Antibody Fv designs against the CoA-binding domain-containing protein from Thermoproteaceae

Target sequence: MDVKEVFKLKTIAVVGASRDPAKWAHVVPLYLKQMGYRIIPINPSAGEILGERAYKSLLEVPEPVDVVQVFRPSEEVPKIAEEVLKRRRERGDVKVVWLQLGIRAPPGVREALEREGIALFEDMCMMETHARLFGHTPLQPQGGKG

Starting VH and VL, each numbered sequentially: VH: QVQLQESGPGLVKPSETLSLTCTVSGFLVEIEILHWVRQAPGKGLEWLGVIIGTIFTSYNTPFTSRLTISVDTSKNQFSLKLSSVTAADTAVYYCARMIRQGFDHWGQGTLVTVSS VL: EIVLTQSPDFQSVTPKEKVTITCRASQSLSNNLHWYQQKPDQSPKLLIKHVSKLVSGIPSRFSGSGSGTDFTLTINSLEAEDAATYYCQQSESFPLTFGQGTKLEIK

Predicted complex (target, then binder):
């Protein structure tokens, strides 16, 4: 999947989202929300982030998810990938896993995701990538009203 | 050819407002993560603040009441205003671009002296 | 706020020696620690980002390592041109902070 196609998707679940405006895990999802993306925070310690209901795990999110964005240490990526694969098999959602700056998948995780048709981006910032590709213009999902 | 260049008065009187502009080329100010950093003579680097498009600003704690960072997209510039200056604000002021959380490009720096 | 403490503040070194500069953070940084070189009357220059990733164009004698709260910049065979002040900088959280600097001089 070309990186530009990721930003045509609509719904981003943010694993490790933060309430703290001092954190990139707050600032980056804030940027994406303001660009028109649906943000679903995943944080076991918070009920609300960025004005959105937060869920304790990806598995508890009731609505379809297109992108799983990760702000958790690389050592936690295998468990997050297991939850992504479970959703993919049971619900048919999650097209992309996006690991933020400094976060990489351990050996075998890329292969497992790609086998299920899930694109993996690692060690990249969605905000910086979006800004460089599109400037300040909000993206809208293809073919739909959002 | 990414370039940043600071400009503004080299001398500012105590209690007045220090005002600097960073003119950039090779990128658009509204799509980048842009910072001001200063260095008092003979001292270390001090981060002042960041602006990210129109969505976010953050200022270092001592400056939250005195500092404003803003963008002028029509001139491809961003600026710093520091009010109520004292001799402690005498420093070289740098503008910088952040890529992947590192400051990859810096202006040449401009010395601002706060003196009567 | 995350405080970065460098050691040593100053070091006088002989060319071709190995130099080690440390940076200790008051909280865990994961890999959000970067290193800069600043020569007199010049702007800082990014050497290493994210602990150990050498920036394009920087000589391979520079390397970085560490994790959590303890980080190291190493110059494996010091050259005369490496006389400068070195800073670590964290990007883990705002406000961003620098270490106080380590000045290297050639004997």
């Amino acid at each position: 999947m070309d990186v530009k196609e990721v930003f045509k998707l609509k719904t981003i679940a943010v694993v490790g989202a933060s309430r703290d405006p001092a954190k990139w895990a707050h600032v980056v999802p804030l940027y994406l929300k303001q660009m028109g993306y649906r943000i679903i925070p995943i944080n076991p310690s918070a009920g609300e982030i960025l004005g959105e209901r937060a869920y304790k795990s990806l598995l508890e999110v009731p609505e379809p998810v297109d992108v799983v964005q990760v702000f958790r240490p690389s050592e936690e990526v295998p468990k997050i990938a297991e939850e992504v694969l479970k959703r993919r098999r049971e619900r048919g959602d999650v097209k992309v896993v996006w690991l933020q700056l400094g976060i990489r998948a351990p050996p075998g995780v890329r292969e497992a995701l790609e086998r299920e048709g899930i694109a993996l981006f690692e060690d990249m910032c969605m905000m910086e990538t979006h800004a460089r590709l599109f400037g300040h213009t909000p993206l809208q999902p293809q073919g739909g009203k959002g | 050819q990414v370039q940043l260049q600071e400009s503004g008065p080299g001398l500012v009187k105590p209690s007045e407002t220090l005002s600097l502009t960073c003119t950039v080329s090779g990128f658009l100010v509204e799509i980048e993560i842009l910072h001001w950093v200063r260095q008092a003579p003979g001292k270390g680097l001090e981060w002042l603040g960041v602006i990210i498009g129109t969505i976010f600003t953050s200022y270092n704690t001592p400056f939250t009441s005195r500092l404003t960072i803003s963008v002028d997209t029509s001139k491809n510039q961003f600026s710093l205003k520091l009010s109520s200056v004292t001799a402690a604000d005498t420093a070289v002021y740098y503008c910088a671009r952040m890529i992947r959380q590192g400051f990859d490009h810096w202006g040449q720096g401009t010395l601002v002296t706060v003196s009567s | 706020e995350i405080v970065l403490t460098q050691s040593p503040d100053f070091q006088s070194v002989t060319p071709k020696e190995k130099v080690t500069i440390t940076c200790r953070a008051s909280q865990s940084l994961s890999n959000n620690l970067h290193w800069y070189q600043q020569k007199p009357d010049q702007s800082p220059k990014l050497l290493i980002k994210h602990v150990s990733k050498l920036v394009s164009g920087i000589p391979s004698r520079f390397s970085g390592s560490g994790s959590g709260t303890d980080f190291t910049l190493t110059i494996n065979s010091l050259e005369a041109e490496d006389a400068a002040t070195y800073y670590c900088q964290q990007s883990e959280s705002f406000p961003l902070t620098f270490g106080q600097g380590t000045k290297l001089e050639i004997k």

All structures and binding effects described here were predicted by computation rather than measured.

1. The first mutant combined VH I55Y and Q101L. VH Ile55 had rested against target Tyr31 and Gln34, and VH Gln101 against target Trp24 and Leu101. Computed binding went down, so the start remained the running best. Both replacements kept the same partners, leaving the loss unexplained.

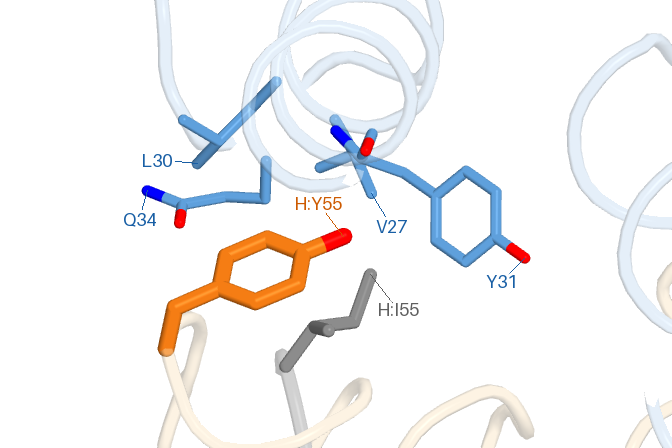
VH I55Y beside target Tyr31 and Gln34, with the old side chain gray, the new one orange and target residues blue. Only one of the repeated predictions is pictured each time, with dashes for its possible hydrogen bonds; the text counts only contacts that most of the models share.

2. VL N31D and F94L changed an asparagine hydrogen-bonded to the target's Gly102 backbone and a phenylalanine lying against target Ala22 and Trp24. The pair was predicted to impair binding greatly. VL Asp31 lost the hydrogen bond, while VL Leu94 kept both partners and a backbone bond to Ala22. Aspartate's side chain cannot donate a hydrogen bond as asparagine's does, which may have contributed.

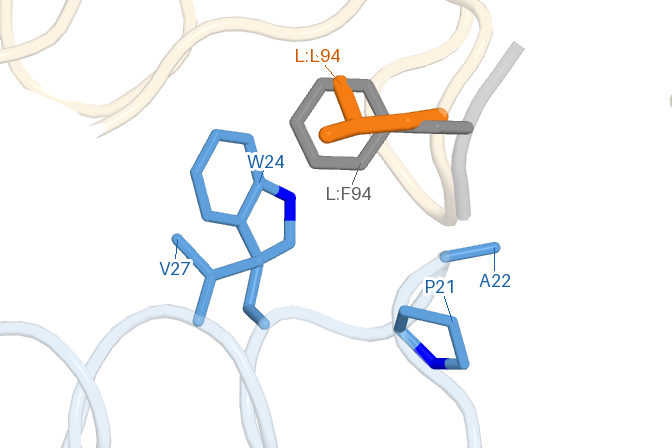
VL F94L beside target Ala22 and Trp24.

3. VH I52T and G53E altered neighbours: Ile52 had contacted target Met127, and Gly53 had grazed target His136. This mutant scored far below the running best. It could not be placed reliably on the target, so lost hydrophobic contact and crowding by glutamate were only possible explanations.

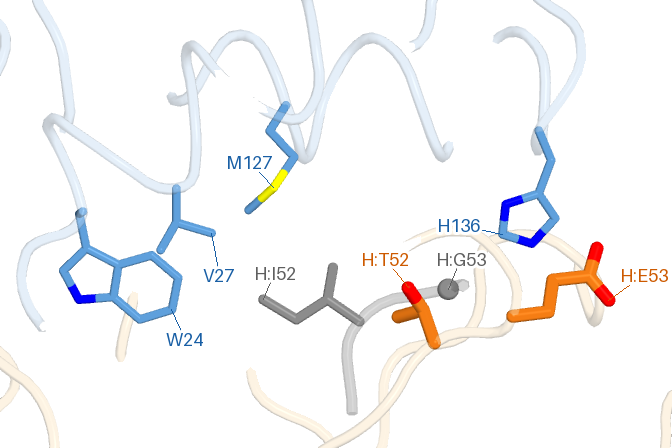
VH I52T and G53E laid onto the earlier design's pose, near target Met127 and His136.

4. VH I55S, at the contact with target Tyr31 and Gln34, came with VH R100I. The arginine had touched target Leu101, formed a salt bridge and hydrogen bond with Asp123, and bonded through its backbone to Glu128. Computed binding went down sharply, and no dependable pose emerged. Serine offers little hydrophobic surface and isoleucine cannot pair with aspartate, so either edit could have hurt.

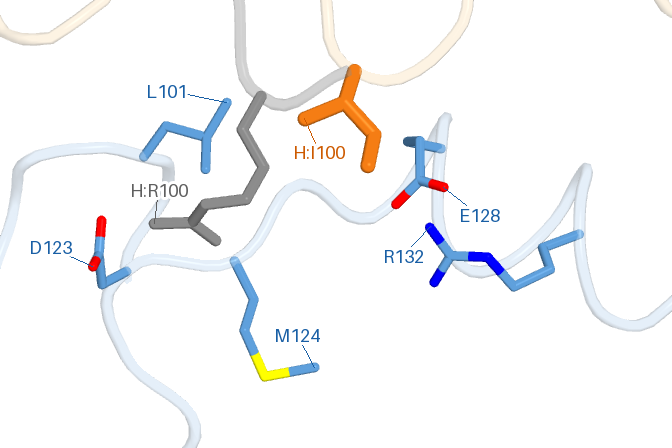
VH R100I near target Leu101, Asp123 and Glu128.

5. VH I31V and I52N replaced isoleucines, the first lying against target Ala131 and Gly135, the second against target Met127. Together they were predicted to be very harmful. The binding position was uncertain, although a polar amide would plausibly suit methionine poorly.

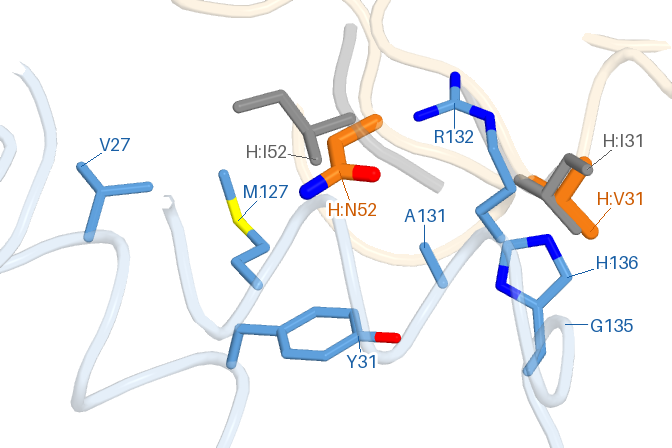
VH I31V and I52N laid onto the earlier design's pose, near target Met127, Ala131 and Gly135.

6. VH E30N accompanied VH I52W. The backbone of VH Glu30 had bonded to target His136, while VH Ile52 met target Met127. The mutant scored below the running best. The backbone bond survived, and VH Trp52 reached target Tyr31 and His136 as well as Met127. The bulky ring may have fitted less well, or the lost charge may have mattered.

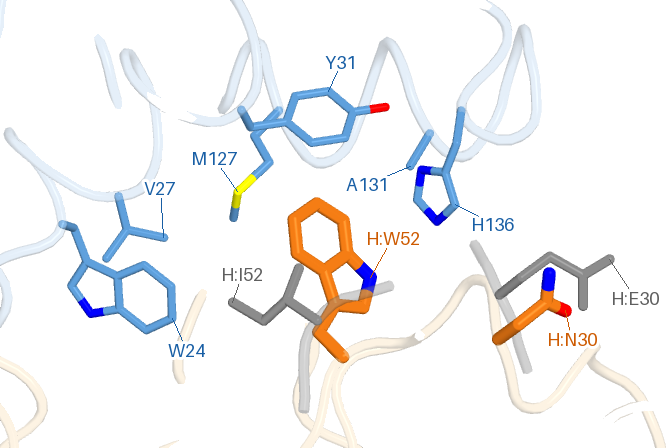
VH I52W and E30N with target Tyr31, Met127 and His136.

7. VH E30Q and Q101F changed, respectively, the residue bonded to target His136 and the one against target Trp24 and Leu101. They were predicted to impair binding. VH Gln30 held no stable contact, whereas VH Phe101 added target Cys125 to the existing partners. Extra hydrophobic contact apparently did not offset the lost bond.

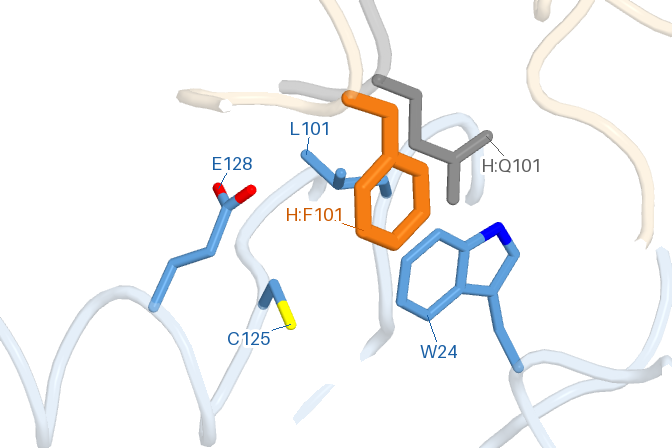
VH Q101F among target Trp24, Leu101, Cys125 and Glu128.

8. VH L28P and T54R replaced residues with no consistent target contact. Computed binding went up, and both edits were carried forward in the new running best. Neither new residue engaged the target steadily, so contacts did not explain the gain. Proline may have stiffened its loop, or arginine altered longer-range electrostatics.

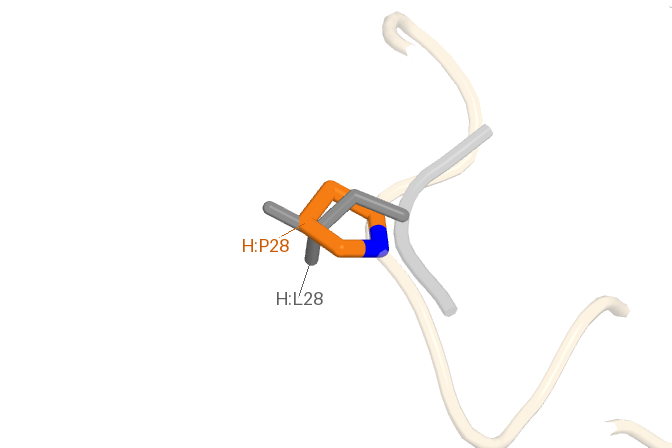
VH L28P, with no target residue close enough to draw.

9. VH R100K and Q101A changed the arginine paired with target Asp123 and the glutamine against target Trp24 and Leu101. The combination was predicted to be harmful. VH Lys100 kept the backbone bond to target Glu128 but lost both links to Asp123, and VH Ala101 only brushed target Leu101. Positive charge alone seemingly could not replace arginine's reach and bonding geometry, though alanine's lost packing could also account for the decline.

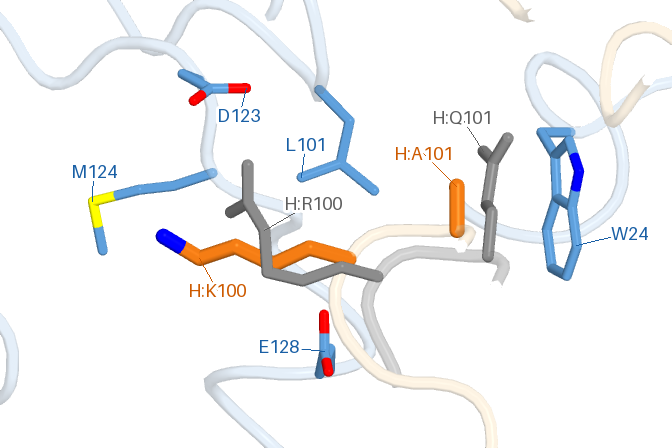
VH R100K and Q101A with target Trp24, Leu101, Asp123 and Glu128.

10. VH I52T, at the contact with target Met127, was paired with VH I99V, where isoleucine had skimmed target Glu128 and Arg132. Computed binding went far down. No trustworthy pose was found, as with the earlier polar replacements of VH Ile52, suggesting that this position needed a hydrophobic side chain.

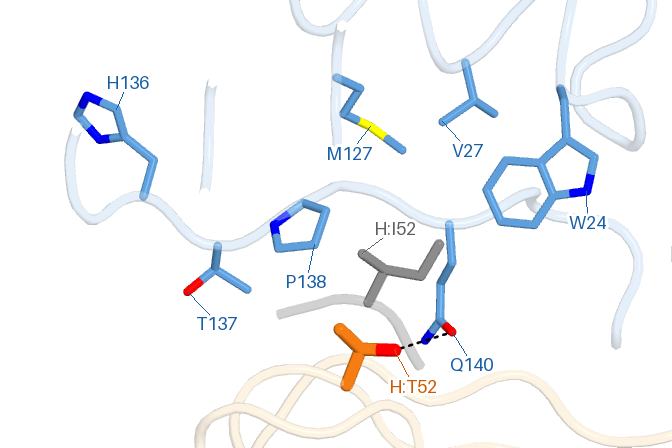
VH I52T near target Trp24, Val27 and Met127.

11. VH F56Y and Q101R replaced a phenylalanine against target Val27 and the glutamine against target Trp24 and Leu101. The pair was predicted to improve binding, and this mutant became the running best. Those contacts persisted, while VH Tyr56 added a hydrogen bond to the target's Pro21 backbone and VH Arg101 a salt bridge to target Glu128. Adding polar bonds without sacrificing packing probably helped, though neither edit was tested alone.

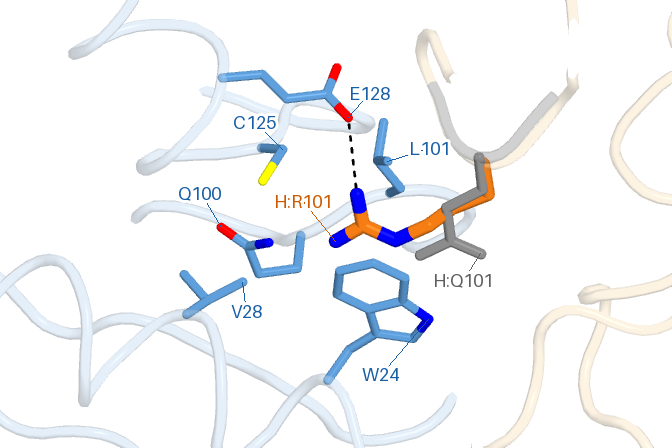
VH Q101R with target Trp24, Leu101 and Glu128.

12. VH I52V shortened the side chain against target Met127, and VH S58L replaced a serine with no lasting target contact. The result scored below the running best. VH Val52 touched target Tyr31 and Met127, while VH Leu58 scarcely reached target Val27. Both newly gained polar bonds disappeared, suggesting that local repacking had disturbed them.

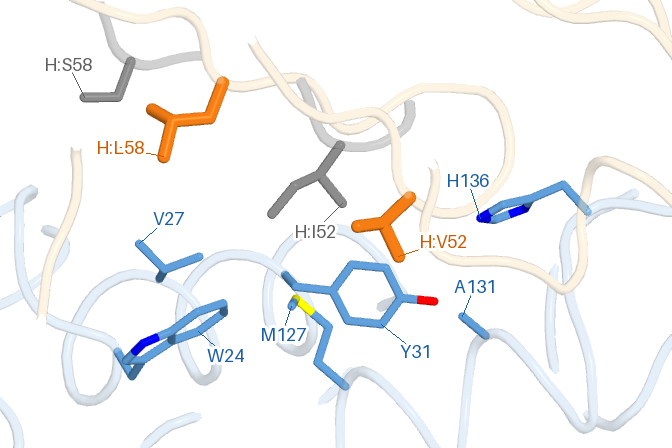
VH I52V and S58L near target Val27, Tyr31 and Met127.

13. VH I52V was next combined with VL S93D; the old residues had contacted target Met127 and Lys23, respectively. A large drop in computed binding followed. VL Asp93 formed a salt bridge with Lys23, and VH Val52 again met target Tyr31 and Met127. However, VH Ile55 lost its packing and VH Glu30 its backbone bond, which perhaps outweighed the new charge pair.

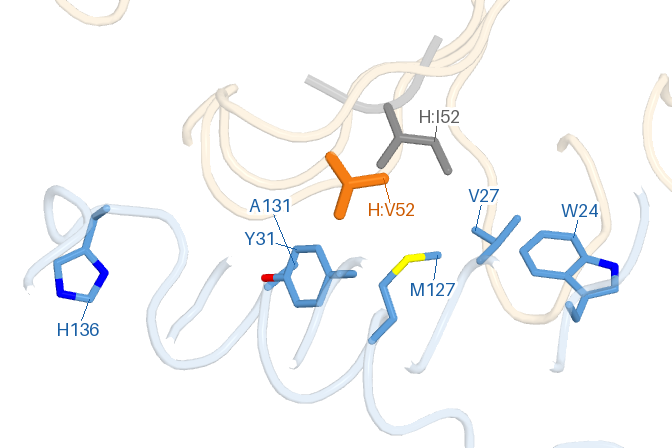
VH I52V beside target Tyr31 and Met127.

14. VH E30G and I55T shrank, respectively, the residue bonded to target His136 and the one against target Tyr31 and Gln34. They were predicted to impair binding severely. VH Gly30 merely grazed target Gly135, and VH Thr55 target Leu139. Losing both original attachments was the likely cause.

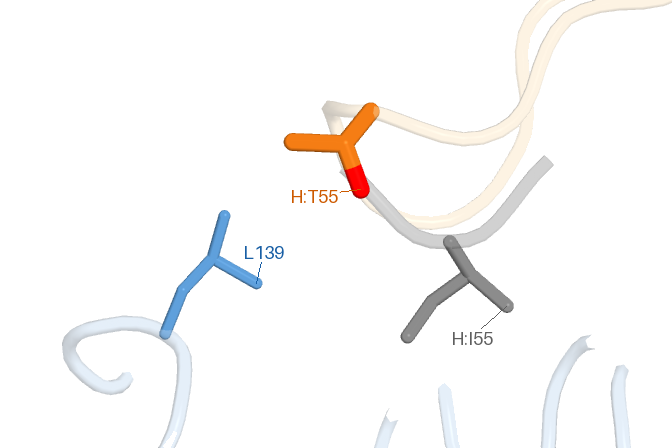
VH I55T near target Leu139, with the old binder laid onto the new pose.

15. VL N31Y and F94Y replaced the asparagine bonded to target Gly102 and the phenylalanine against target Ala22 and Trp24. The mutant scored far below the running best. VL Tyr31 bonded to the target backbone at Leu101 and Gly102, and VL Tyr94 retained the old contacts. Yet the pose shifted, breaking the VH Glu30 bond to target His136 and the VH Ile33 contact with target Glu128. The added bulk may have displaced VH.

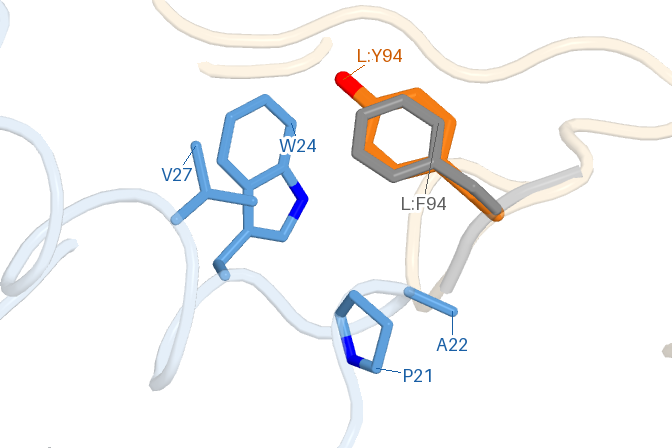
VL F94Y beside target Ala22 and Trp24.

The best design overall was mutant 11, carrying VH L28P, T54R, F56Y and Q101R. It scored far above the start, with a confidently predicted interface.

Final sequences: VH: QVQLQESGPGLVKPSETLSLTCTVSGFPVEIEILHWVRQAPGKGLEWLGVIIGRIYTSYNTPFTSRLTISVDTSKNQFSLKLSSVTAADTAVYYCARMIRRGFDHWGQGTLVTVSS VL: EIVLTQSPDFQSVTPKEKVTITCRASQSLSNNLHWYQQKPDQSPKLLIKHVSKLVSGIPSRFSGSGSGTDFTLTINSLEAEDAATYYCQQSESFPLTFGQGTKLEIK

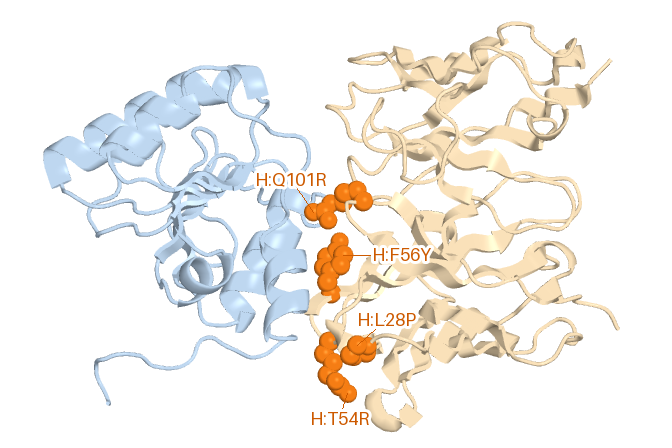
The final complex, with the target pale blue, the binder pale orange and side chains changed from the start as orange spheres.

Against this target, the predictions favored arginines at VH 100 and 101, pairing with target Asp123 and Glu128 while contacting Leu101. They favored medium-sized hydrophobic isoleucines at VH 52, against target Met127, and VH 55, against target Tyr31 and Gln34, plus tyrosine at VH 56 for both packing and hydrogen bonding. VL Asn31 supplied a bond to the target backbone, and VL Phe94 an aromatic surface for target Trp24. VH Pro28 and Arg54 were favored as a pair without steady contacts. Salt bridges from VH Glu32 to target Arg132 and VL Glu92 to target Lys23 were modelled but never probed.

The predictions disfavored polar, smaller or aromatic replacements at VH 52 and 55, nonpolar ones at VH 101, and new contacts gained at the expense of established ones. Because every mutant carried two edits, these preferences at individual positions remained inferences.